# Design review: an antibody Fv against an ABM domain protein

The binder covered a patch of strands, flanked by helices and loops, on an ABM domain-containing protein from Alphaproteobacteria. This surface offered exposed backbone, nonpolar side chains and a few charges.

Target sequence: MSYPHIISLIGYFTIPAENASAFRKNCEKMVALRDKEPGHLASAYSFDDNGGAVSREDYVSADAIIEHMKIGAHVFESTKALVEITGVEVHGPRDELEKLRGTLEPMQPRFFVTEYGFRR

Starting Fv: VH: EVQLVQSGAEVKKPGASVKVSCKASGYTNPFSTLHWVRQAPGQGLEWIGGIKIFFGLTKYRQKFQGRVTMTADTSTSTVYMELSSLRSEDTAVYYCARKLIKPGSTSPSDRRLVWGQGTLVTVSS VL: DVQVTQSPSSLSASVGDRVTITCRSSQSLLLSKDKYRLSWYLHKPGKAPQLLIYEASNRASGVPDRFSGSGSGTDFTLTISSLQPEDFATYYCMQNFLQTATFGQGTKVEIK

This is the structural model for those sequences.
Amino acid sequence: MSYPHIISLIGYFTIPAENASAFRKNCEKMVALRDKEPGHLASAYSFDDNGGAVSREDYVSADAIIEHMKIGAHVFESTKALVEITGVEVHGPRDELEKLRGTLEPMQPRFFVTEYGFRR
Amino acid sequence: EVQLVQSGAEVKKPGASVKVSCKASGYTNPFSTLHWVRQAPGQGLEWIGGIKIFFGLTKYRQKFQGRVTMTADTSTSTVYMELSSLRSEDTAVYYCARKLIKPGSTSPSDRRLVWGQGTLVTVSS
Amino acid sequence: DVQVTQSPSSLSASVGDRVTITCRSSQSLLLSKDKYRLSWYLHKPGKAPQLLIYEASNRASGVPDRFSGSGSGTDFTLTISSLQPEDFATYYCMQNFLQTATFGQGTKVEIK
């Protein structure tokens, strides 16, 4: 089943207190790149009270994810020294996920085939 | 269960280089950092540097800057540390230590280190 | 760069004694609410370092309850409430987060 036709990328972060402000500025920079990425449908960074954060990102396709990795690389370069990434998940139609297995293999993401749901 | 297995003991002459390997077995988070630490005879533990494995991003103690190179081969789950221009004071047991990071956790807990068995490097004429 | 400094560098004690080792950081080690990126290790020659305490106060699995950690901000303490024969070793505090691991100079605990 290829419905819904949205791919979601979920990132998990732990942020030292001294880096929290810098990380938030980088989140703003990432969101600002949206005009260069028509296939990047949504992006949200959510924070708990204990230095945890989660990114939730929706894309039209596996190719849109790959394009984001290129366009956002320079912001991500400055971010990777600020945080620990603790995991990555990818959710979506099986055929789109299969396109990503090779490309994303070094991240050892968890893959979840979406079977139920809706999007307005 | 993560285990780190290091390459065997080395004997080197002054001015040479040594390359020590550290191979992980079991699950490891690719975003974790692996550190190299040494202990010279009669001395304390000395941090040499660390590598964020996925990014190949390295940071070295200033004392070792210019003499140490750390690289990762993610396909074999192996990290290498090469130390050049060896001196007698580089004689030490060299340890790798890798952060244990629970997948998908945003909790700051579980940043413990798993240690390799150590590799003796002897620098002698 | 974060520096951590231990005190004392060595001490002599008898079995049953209470031992206190301090560690001071050049900057706050606060990770999140009430959690600190400071660990305590026991090290004996010929063996890999053994984790005793993580996040300043959490005992690692299998570590006896005579070991305790406390402190906040920049000042931390390891306490051994009743020293046992196997506790004669060198103890290290360590900061470990992101790309760095910074050790104190070590405290050698010797039998009196």
């Amino acid at each position: 089943m290829s419905y819904p036709h949205i791919i979601s990328l979920i990132g998990y972060f732990t942020i030292p207190a001294e880096n929290a402000s810098a990380f938030r500025k980088n989140c703003e920079k990432m969101v600002a790149l949206r005009d260069k990425e028509p296939g990047h449908l949504a992006s949200a960074y959510s924070f708990d009270d204990n230095g945890g954060a989660v990114s939730r990102e929706d894309y039209v396709s596996a190719d849109a994810i790959i394009e984001h990795m290129k366009i956002g690389a320079h912001v991500f370069e400055s971010t990777k020294a600020l945080v620990e990434i603790t995991g990555v998940e990818v959710h979506g139609p099986r055929d789109e996920l299969e396109k990503l297995r090779g490309t994303l293999e070094p991240m050892q993401p968890r893959f979840f085939v979406t079977e139920y749901g809706f999007r307005r | 269960e993560v285990q780190l297995v290091q390459s065997g003991a080395e004997v080197k002459k002054p001015g040479a280089s040594v390359k020590v390997s550290c191979k992980a077995s079991g699950y490891t988070n690719p975003f974790s950092t692996l550190h190299w630490v040494r202990q010279a005879p009669g001395q304390g533990l000395e941090w040499i540097g660390g590598i964020k494995i996925f990014f190949g991003l390295t940071k070295y103690r200033q004392k070792f800057q210019g003499r140490v190179t750390m690289t990762a081969d993610t396909s074999t789950s192996t990290v290498y540390m090469e130390l050049s221009s060896l001196r007698s004071e580089d004689t030490a047991v060299y340890y790798c230590a890798r952060k244990l990071i629970k997948p998908g956790s945003t909790s700051p807990s579980d940043r413990r280190l798993v240690w390799g068995q150590g590799t003796l490097v002897t620098v002698s004429s | 760069d974060v520096q951590v400094t231990q005190s004392p560098s060595s001490l002599s004690a008898s079995v049953g004694d209470r031992v206190t080792i301090t560690c001071r950081s050049s900057q706050s080690l606060l990770l999140s609410k009430d959690k600190y990126r400071l660990s305590w290790y026991l090290h004996k020659p010929g063996k890999a370092p053994q984790l005793l305490i993580y996040e300043a106060s959490n005992r690692a699995s299998g570590v006896p309850d005579r070991f305790s950690g406390s402190g906040s901000g920049t000042d931390f303490t390891l306490t051994i409430s009743s020293l046992q024969p196997e506790d004669f070793a060198t103890y290290y505090c360590m900061q470990n987060f992101l790309q760095t691991a910074t050790f104190g100079q070590g405290t050698k605990v010797e039998i009196k």

VH lay across target residues E84 to V88, reaching Y12 and T14 as well as the helices bearing K80 and M107. VL met the region around P16, E18, N50 and L82. Binder residues are marked VH or VL, and unmarked residues belong to the target. Numbering is sequential along each chain.

All structures and effects on binding were computed predictions, and none was measured. Each mutant was compared with the reference, the best design up to that point.

## 1. VH F54L/G104F

VH F54 rested on P106 and M107, while VH G104 made only a backbone hydrogen bond with T86. The mutant's predicted binding outperformed the starting design's, and it became the reference.

VH L54 kept the same partners. VH F104 preserved the backbone bond and laid its ring against Y12, G87, V88 and R110. Covering that strand surface plausibly explained the gain, although neither change was tested alone.

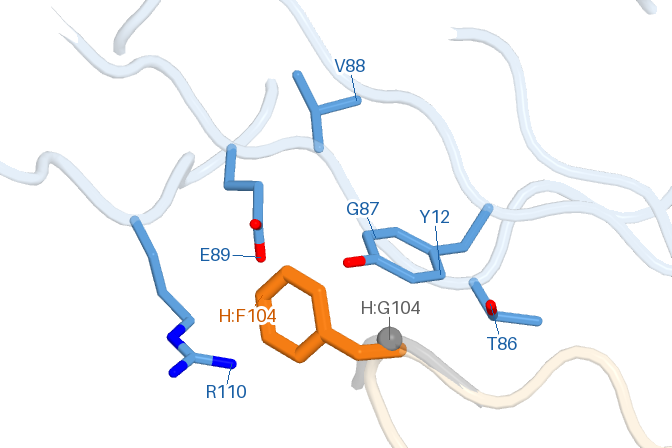
VH G104F beside Y12, G87, V88 and R110, with the old side chain gray, the new one orange and target residues blue. Only one of the repeated predictions is pictured each time, with dashes for its possible hydrogen bonds; some don't hold up in repeat predictions, and the text doesn't count them.

## 2. VL F97H

In the reference, VL F97 lay against E18. The change was predicted to improve binding and was carried forward.

VL H97 hydrogen-bonded to E18 and packed against P16. Histidine probably suited this mixed site because it offered both a flat ring for the proline and a donor for the carboxylate.

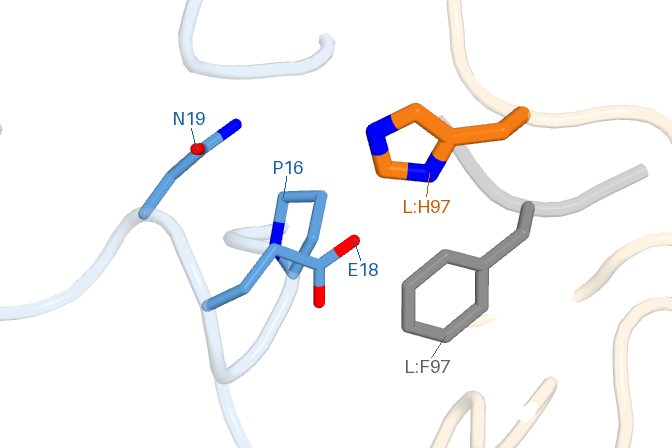
VL F97H beside P16, E18 and N19.

## 3. VH I101Y/T106M and VL H97Q

VH I101 contacted T86, VH T106 sat against Y12 and G52, and VL H97 engaged P16 and E18. The mutant's modelled grip was far looser than the reference's.

VH Y101 gained a hydrogen bond to E84, but VH M106 traded both partners for V54, and VL Q97 only grazed E18. Disturbing either of those two sites could have outweighed the new bond.

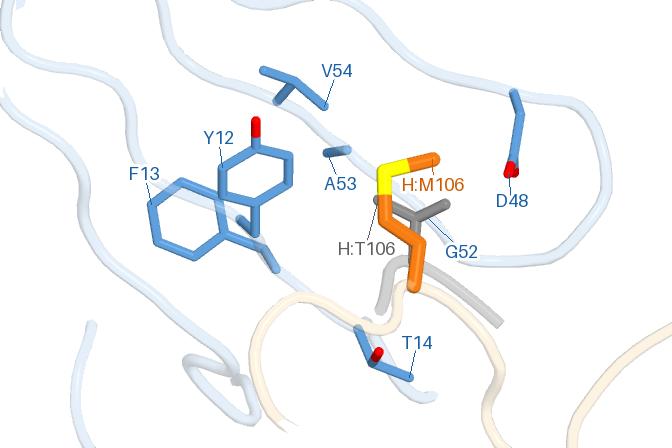
VH T106M near Y12, G52 and V54.

## 4. VL L98M/Q99F

VL L98 nestled among P16, L82, V83 and E84, while VL Q99 brushed A81. The complex was expected to form about as readily as before, so the reference stood.

VL M98 retained the leucine's partners, and VL F99 found no lasting contact. The changes apparently covered little new surface.

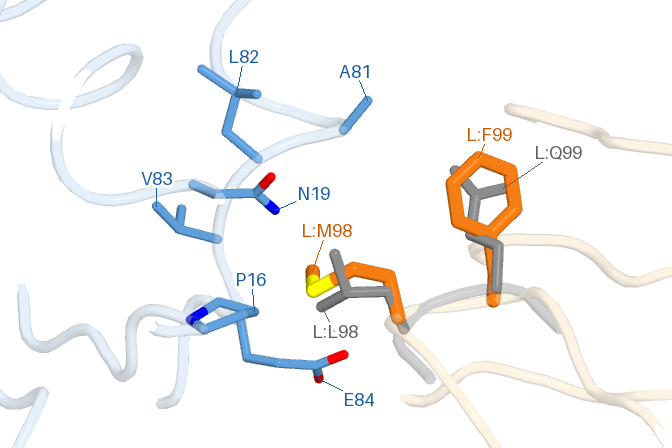
VL L98M/Q99F near P16 and A81 to E84.

## 5. VL S32A

VL S32 made only marginal contact with N50. With alanine, the binder was predicted to hold the target about as firmly, and the change was not kept.

The contact stayed marginal, suggesting that the serine hydroxyl had contributed little.

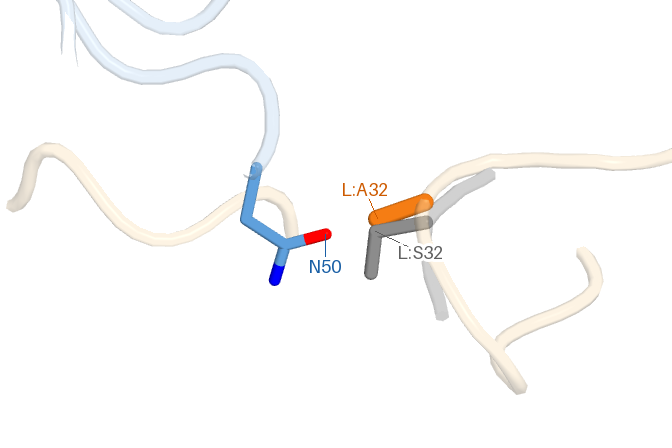
VL S32A beside N50.

## 6. VL L98I

VL L98 touched P16, L82, V83 and E84. Its replacement was computed to be roughly neutral for binding and was set aside.

VL I98 exchanged E84 for A81, while VL H97 lost its packing against P16. As with methionine, the site seemed to accept a differently shaped nonpolar side chain of similar size.

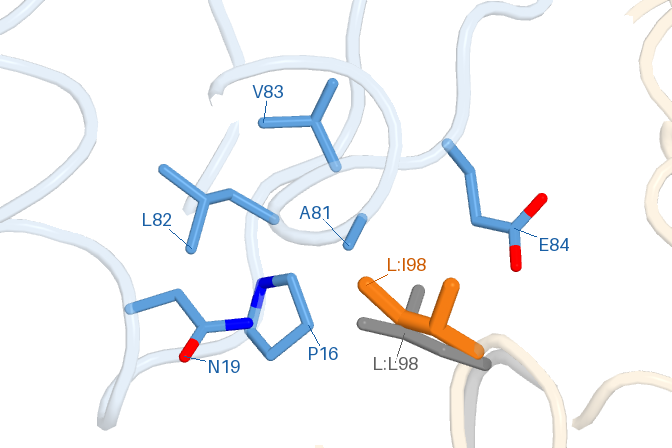
VL L98I among P16, A81, L82 and V83.

## 7. VH K52R/I101V/F104G

VH K52 skimmed K80, A81 and V83, VH I101 met T86, and VH F104 covered Y12, G87, V88 and R110. In predicted binding, this mutant underperformed the reference.

VH R52 hydrogen-bonded to the backbone of K80 and V83, and VH V101 still met T86. VH G104 kept only its backbone bond, while VH N29 and VH F31 also lost contacts. Removal of the ring was the likeliest cause, though it was not isolated.

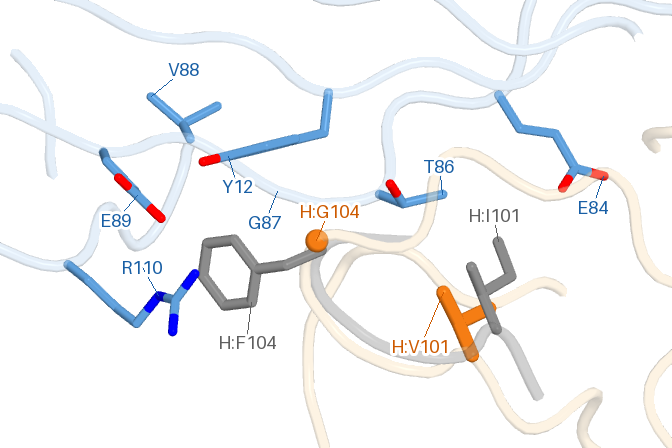
VH I101V/F104G near Y12, T86, V88 and R110.

## 8. VH L57V/P108N and VL Q99Y

VH L57 leaned on K80 and A81, VH P108 met T14, N50 and G51, and VL Q99 just reached A81. The changes made no appreciable difference to predicted binding and were dropped.

VH N108 hydrogen-bonded to the backbone of I15, N50 and G51, and VL Y99 packed against A81, but VH V57 scarcely reached K80. Gains and losses may have cancelled, particularly since new hydrogen bonds must repay the cost of displacing water.

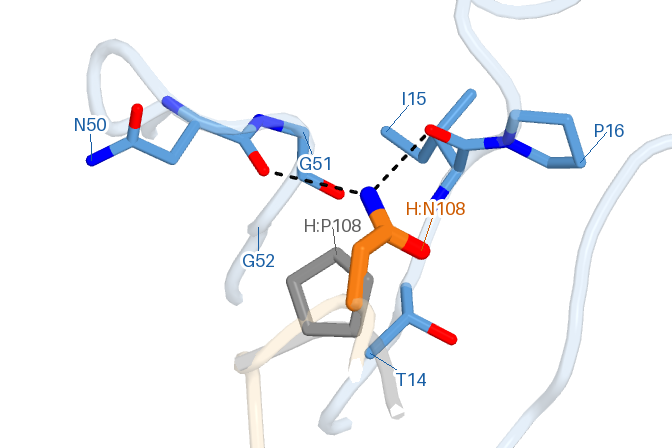
VH P108N near T14, I15, N50 and G51.

## 9. VH L57E/F104G

VH L57 contacted K80 and A81, and the VH F104 ring occupied the patch around Y12 and V88. The computed grip was looser than before.

The ring's packing vanished, and VH E57 formed no salt bridge with K80. Elsewhere, VH R111 gained a salt bridge to E84 and VL R37 lost one to E18. Both mutants that restored VH G104 fared worse, supporting a role for the ring, although each carried other changes.

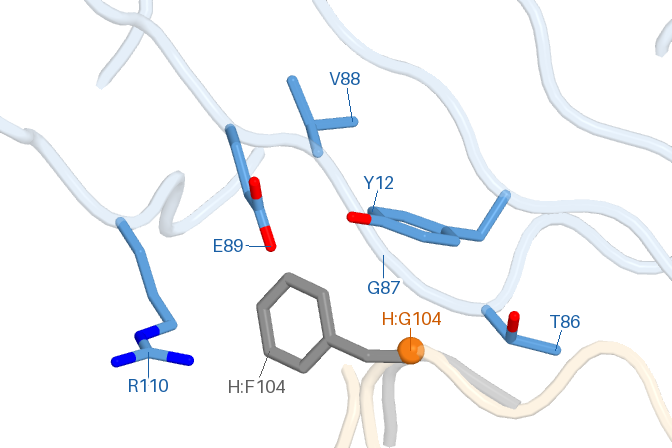
VH F104G beside Y12, G87, V88 and R110.

## 10. VH Y27S/K52W

VH Y27 lightly touched Q108, and VH K52 lay at the edge of K80, A81 and V83. The complex was predicted to form far less readily.

No reliable pose emerged, so contacts could not explain the result. A rigid indole may not have fitted where flexible lysine and arginine did, or losing the tyrosine may have unsettled CDR-H1.

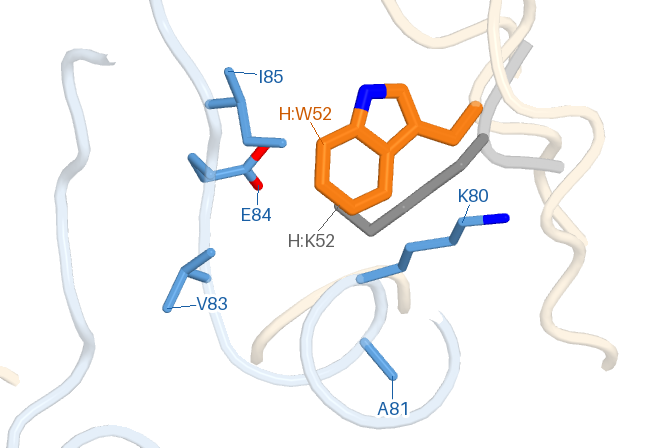
VH K52W near K80, A81 and V83, with the mutant laid onto the reference's pose.

## 11. VH L54F/P108F and VL R37P

VH L54 touched P106 and M107, VH P108 touched T14, N50 and G51, and VL R37 formed a salt bridge with E18. The modelled binder held the target about as firmly, leaving the reference unchanged.

VH F108 spread over T14, I15, P16 and G51, and VH F54 kept the leucine's partners. VL P37 gave up the salt bridge, a loss that may have masked a benefit from the added packing.

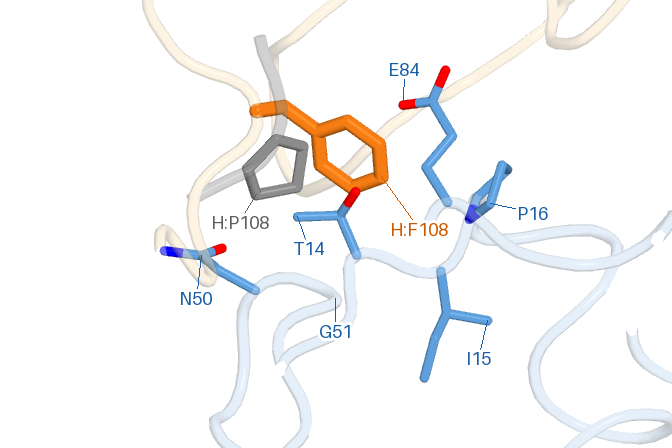
VH P108F beside T14, I15, P16 and G51.

## 12. VH P108F and VL S32A/N58T

VH P108 sat on T14, N50 and G51, VL S32 grazed N50, and VL N58 had no persistent target contact. Together the changes were predicted to benefit binding, and this mutant became the reference.

VH F108 again covered T14, I15, P16 and G51, now with VL R37 intact. VL A32 packed against N50, while VL T58 stayed off the target. Since VL S32A alone had been neutral, the ring was a plausible contributor, but its effect was not separated from the others.

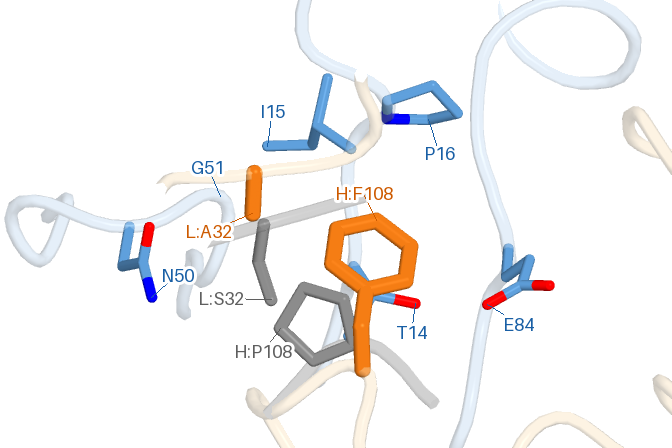
VH P108F and VL S32A near T14, P16, N50 and G51.

## 13. VH P30T/T106F and VL L98V

VH P30 contacted M107 and Q108, VH T106 contacted Y12 and G52, and VL L98 contacted L82 and V83. Predicted binding fell far short of the reference's.

VH T30 lost M107, VH F106 added V54, and VL V98 traded L82 for P16 and A81. VL K33 also lost a backbone hydrogen bond to N50. Both mutants with a bulky residue at VH 106 fared badly, hinting that bulk there displaced neighbouring contacts, though neither tested it alone.

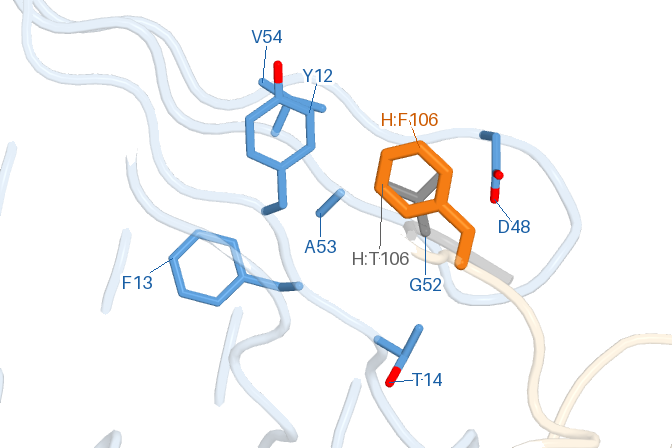
VH T106F near Y12, G52 and V54.

## 14. VH F55W/K99D/S105N

VH F55 lay against F76, K80 and I85, VH K99 paired with E84, and the VH S105 backbone bonded to T86. The changes were predicted to impair binding severely.

VH W55 and VH N105 preserved their contacts, but VH D99 placed a negative charge beside E84. Turning a salt bridge into repulsion was the most likely cause, although the larger tryptophan could also have contributed.

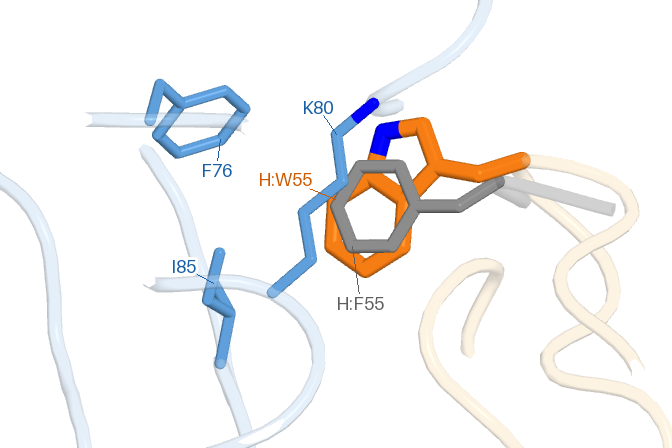
VH F55W beside F76, K80 and I85.

## 15. VH I101N/F108L and VL A32N

VH I101 covered E84 and T86, VH F108 spanned T14, I15, P16 and G51, and VL A32 met N50. The mutant's expected grip was looser than the reference's.

Both asparagines made only glancing contact, VH L108 lost P16 and G51, and VH R111 lost its hydrogen bond to T14. The decline probably reflected thinner packing at several sites.

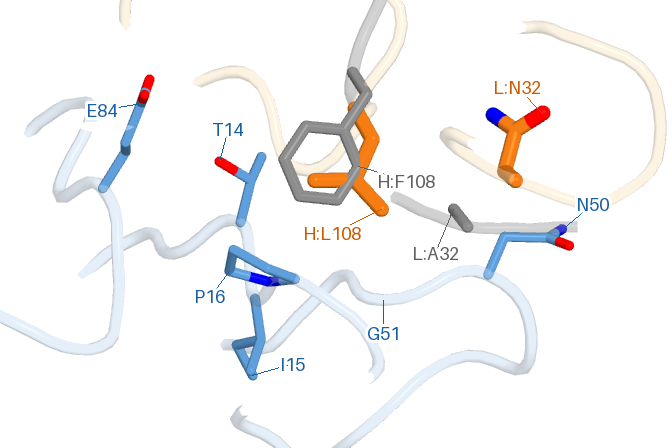
VH F108L and VL A32N near T14, P16, N50 and G51.

## 16. VL A32V

VL A32 rested against N50. With valine, the complex was computed to form about as readily, so alanine stayed.

VL V32 kept that contact, while VH F108 lost G51. Like the earlier serine comparison, this suggested little preference among small side chains here.

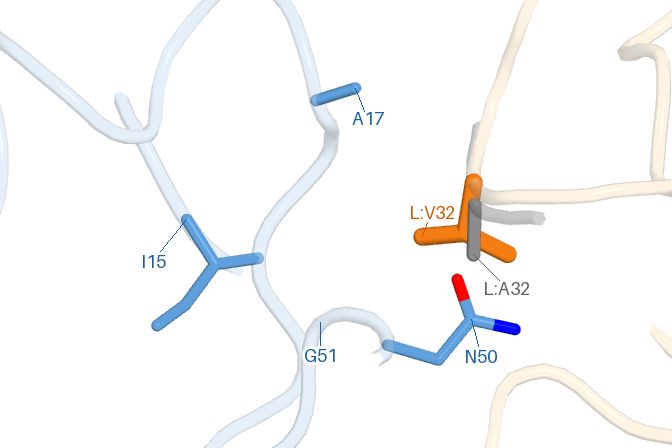
VL A32V near A17, N50 and G51.

## 17. VH F31Q/L54F/S107I

VH F31 lay across I85, T86, G87 and M107, VH L54 met P106 and M107, and VH S107 brushed T14. The combination was predicted to be detrimental to binding.

VH Q31 touched only E84 and I85, VH F54 exchanged M107 for Q108, and VH I107 gained nothing. Losing nonpolar cover over the strand and M107 offered a reasonable explanation, without singling out one change.

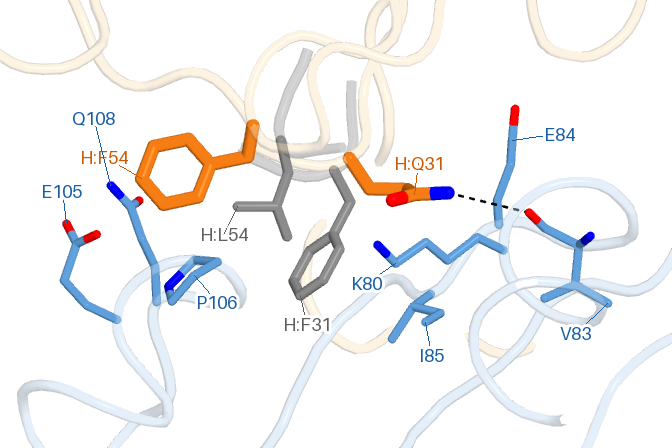
VH F31Q/L54F near E84, I85, P106 and Q108.

## The resulting design

The best design was mutant 12, which carried VH F54L/G104F/P108F and VL S32A/N58T/F97H. It was predicted to bind far better than the starting Fv, and its interface was modelled with confidence.

Final Fv: VH: EVQLVQSGAEVKKPGASVKVSCKASGYTNPFSTLHWVRQAPGQGLEWIGGIKILFGLTKYRQKFQGRVTMTADTSTSTVYMELSSLRSEDTAVYYCARKLIKPFSTSFSDRRLVWGQGTLVTVSS VL: DVQVTQSPSSLSASVGDRVTITCRSSQSLLLAKDKYRLSWYLHKPGKAPQLLIYEASTRASGVPDRFSGSGSGTDFTLTISSLQPEDFATYYCMQNHLQTATFGQGTKVEIK

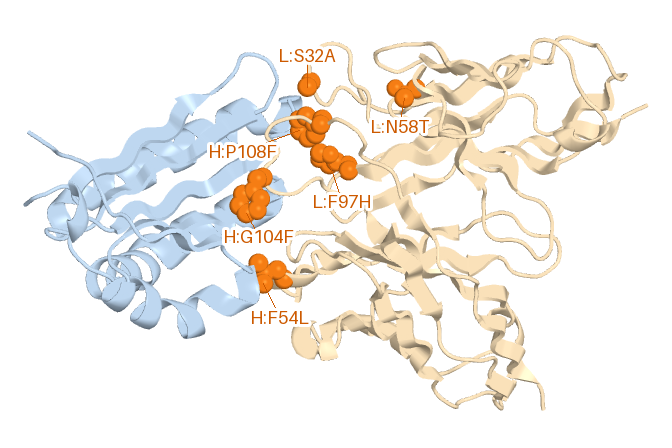
The whole final complex, with the target pale blue, the binder pale orange and side chains that differ from the start as orange spheres.

## What the target wanted

The predictions favored aromatic rings on CDR-H3: VH F104 over Y12, G87, V88 and R110, and VH F108 over T14 to P16 and G51. Backbone hydrogen bonds from VH 104 and VH 105 tied that loop to T86. Nonpolar VH P30, VH F31, VH L54, VH F55 and VH I101 covered the same strand and its neighbouring helices.

At the acidic residues, the favored designs placed VH K99 and VH R111 against E84, and VL R37 and VL H97 against E18. That histidine, a ring able to donate a hydrogen bond, was the only gain traced to a single change. VL 32 tolerated several small residues, and VL 98 accepted leucine, isoleucine or methionine.

The warnings all came from combined changes and were therefore less certain. The predictions favored avoiding negative charge near E84, bulk at VH 106, tryptophan at VH 52 together with loss of VH Y27, and removal of the rings at VH 31, VH 104 and VH 108.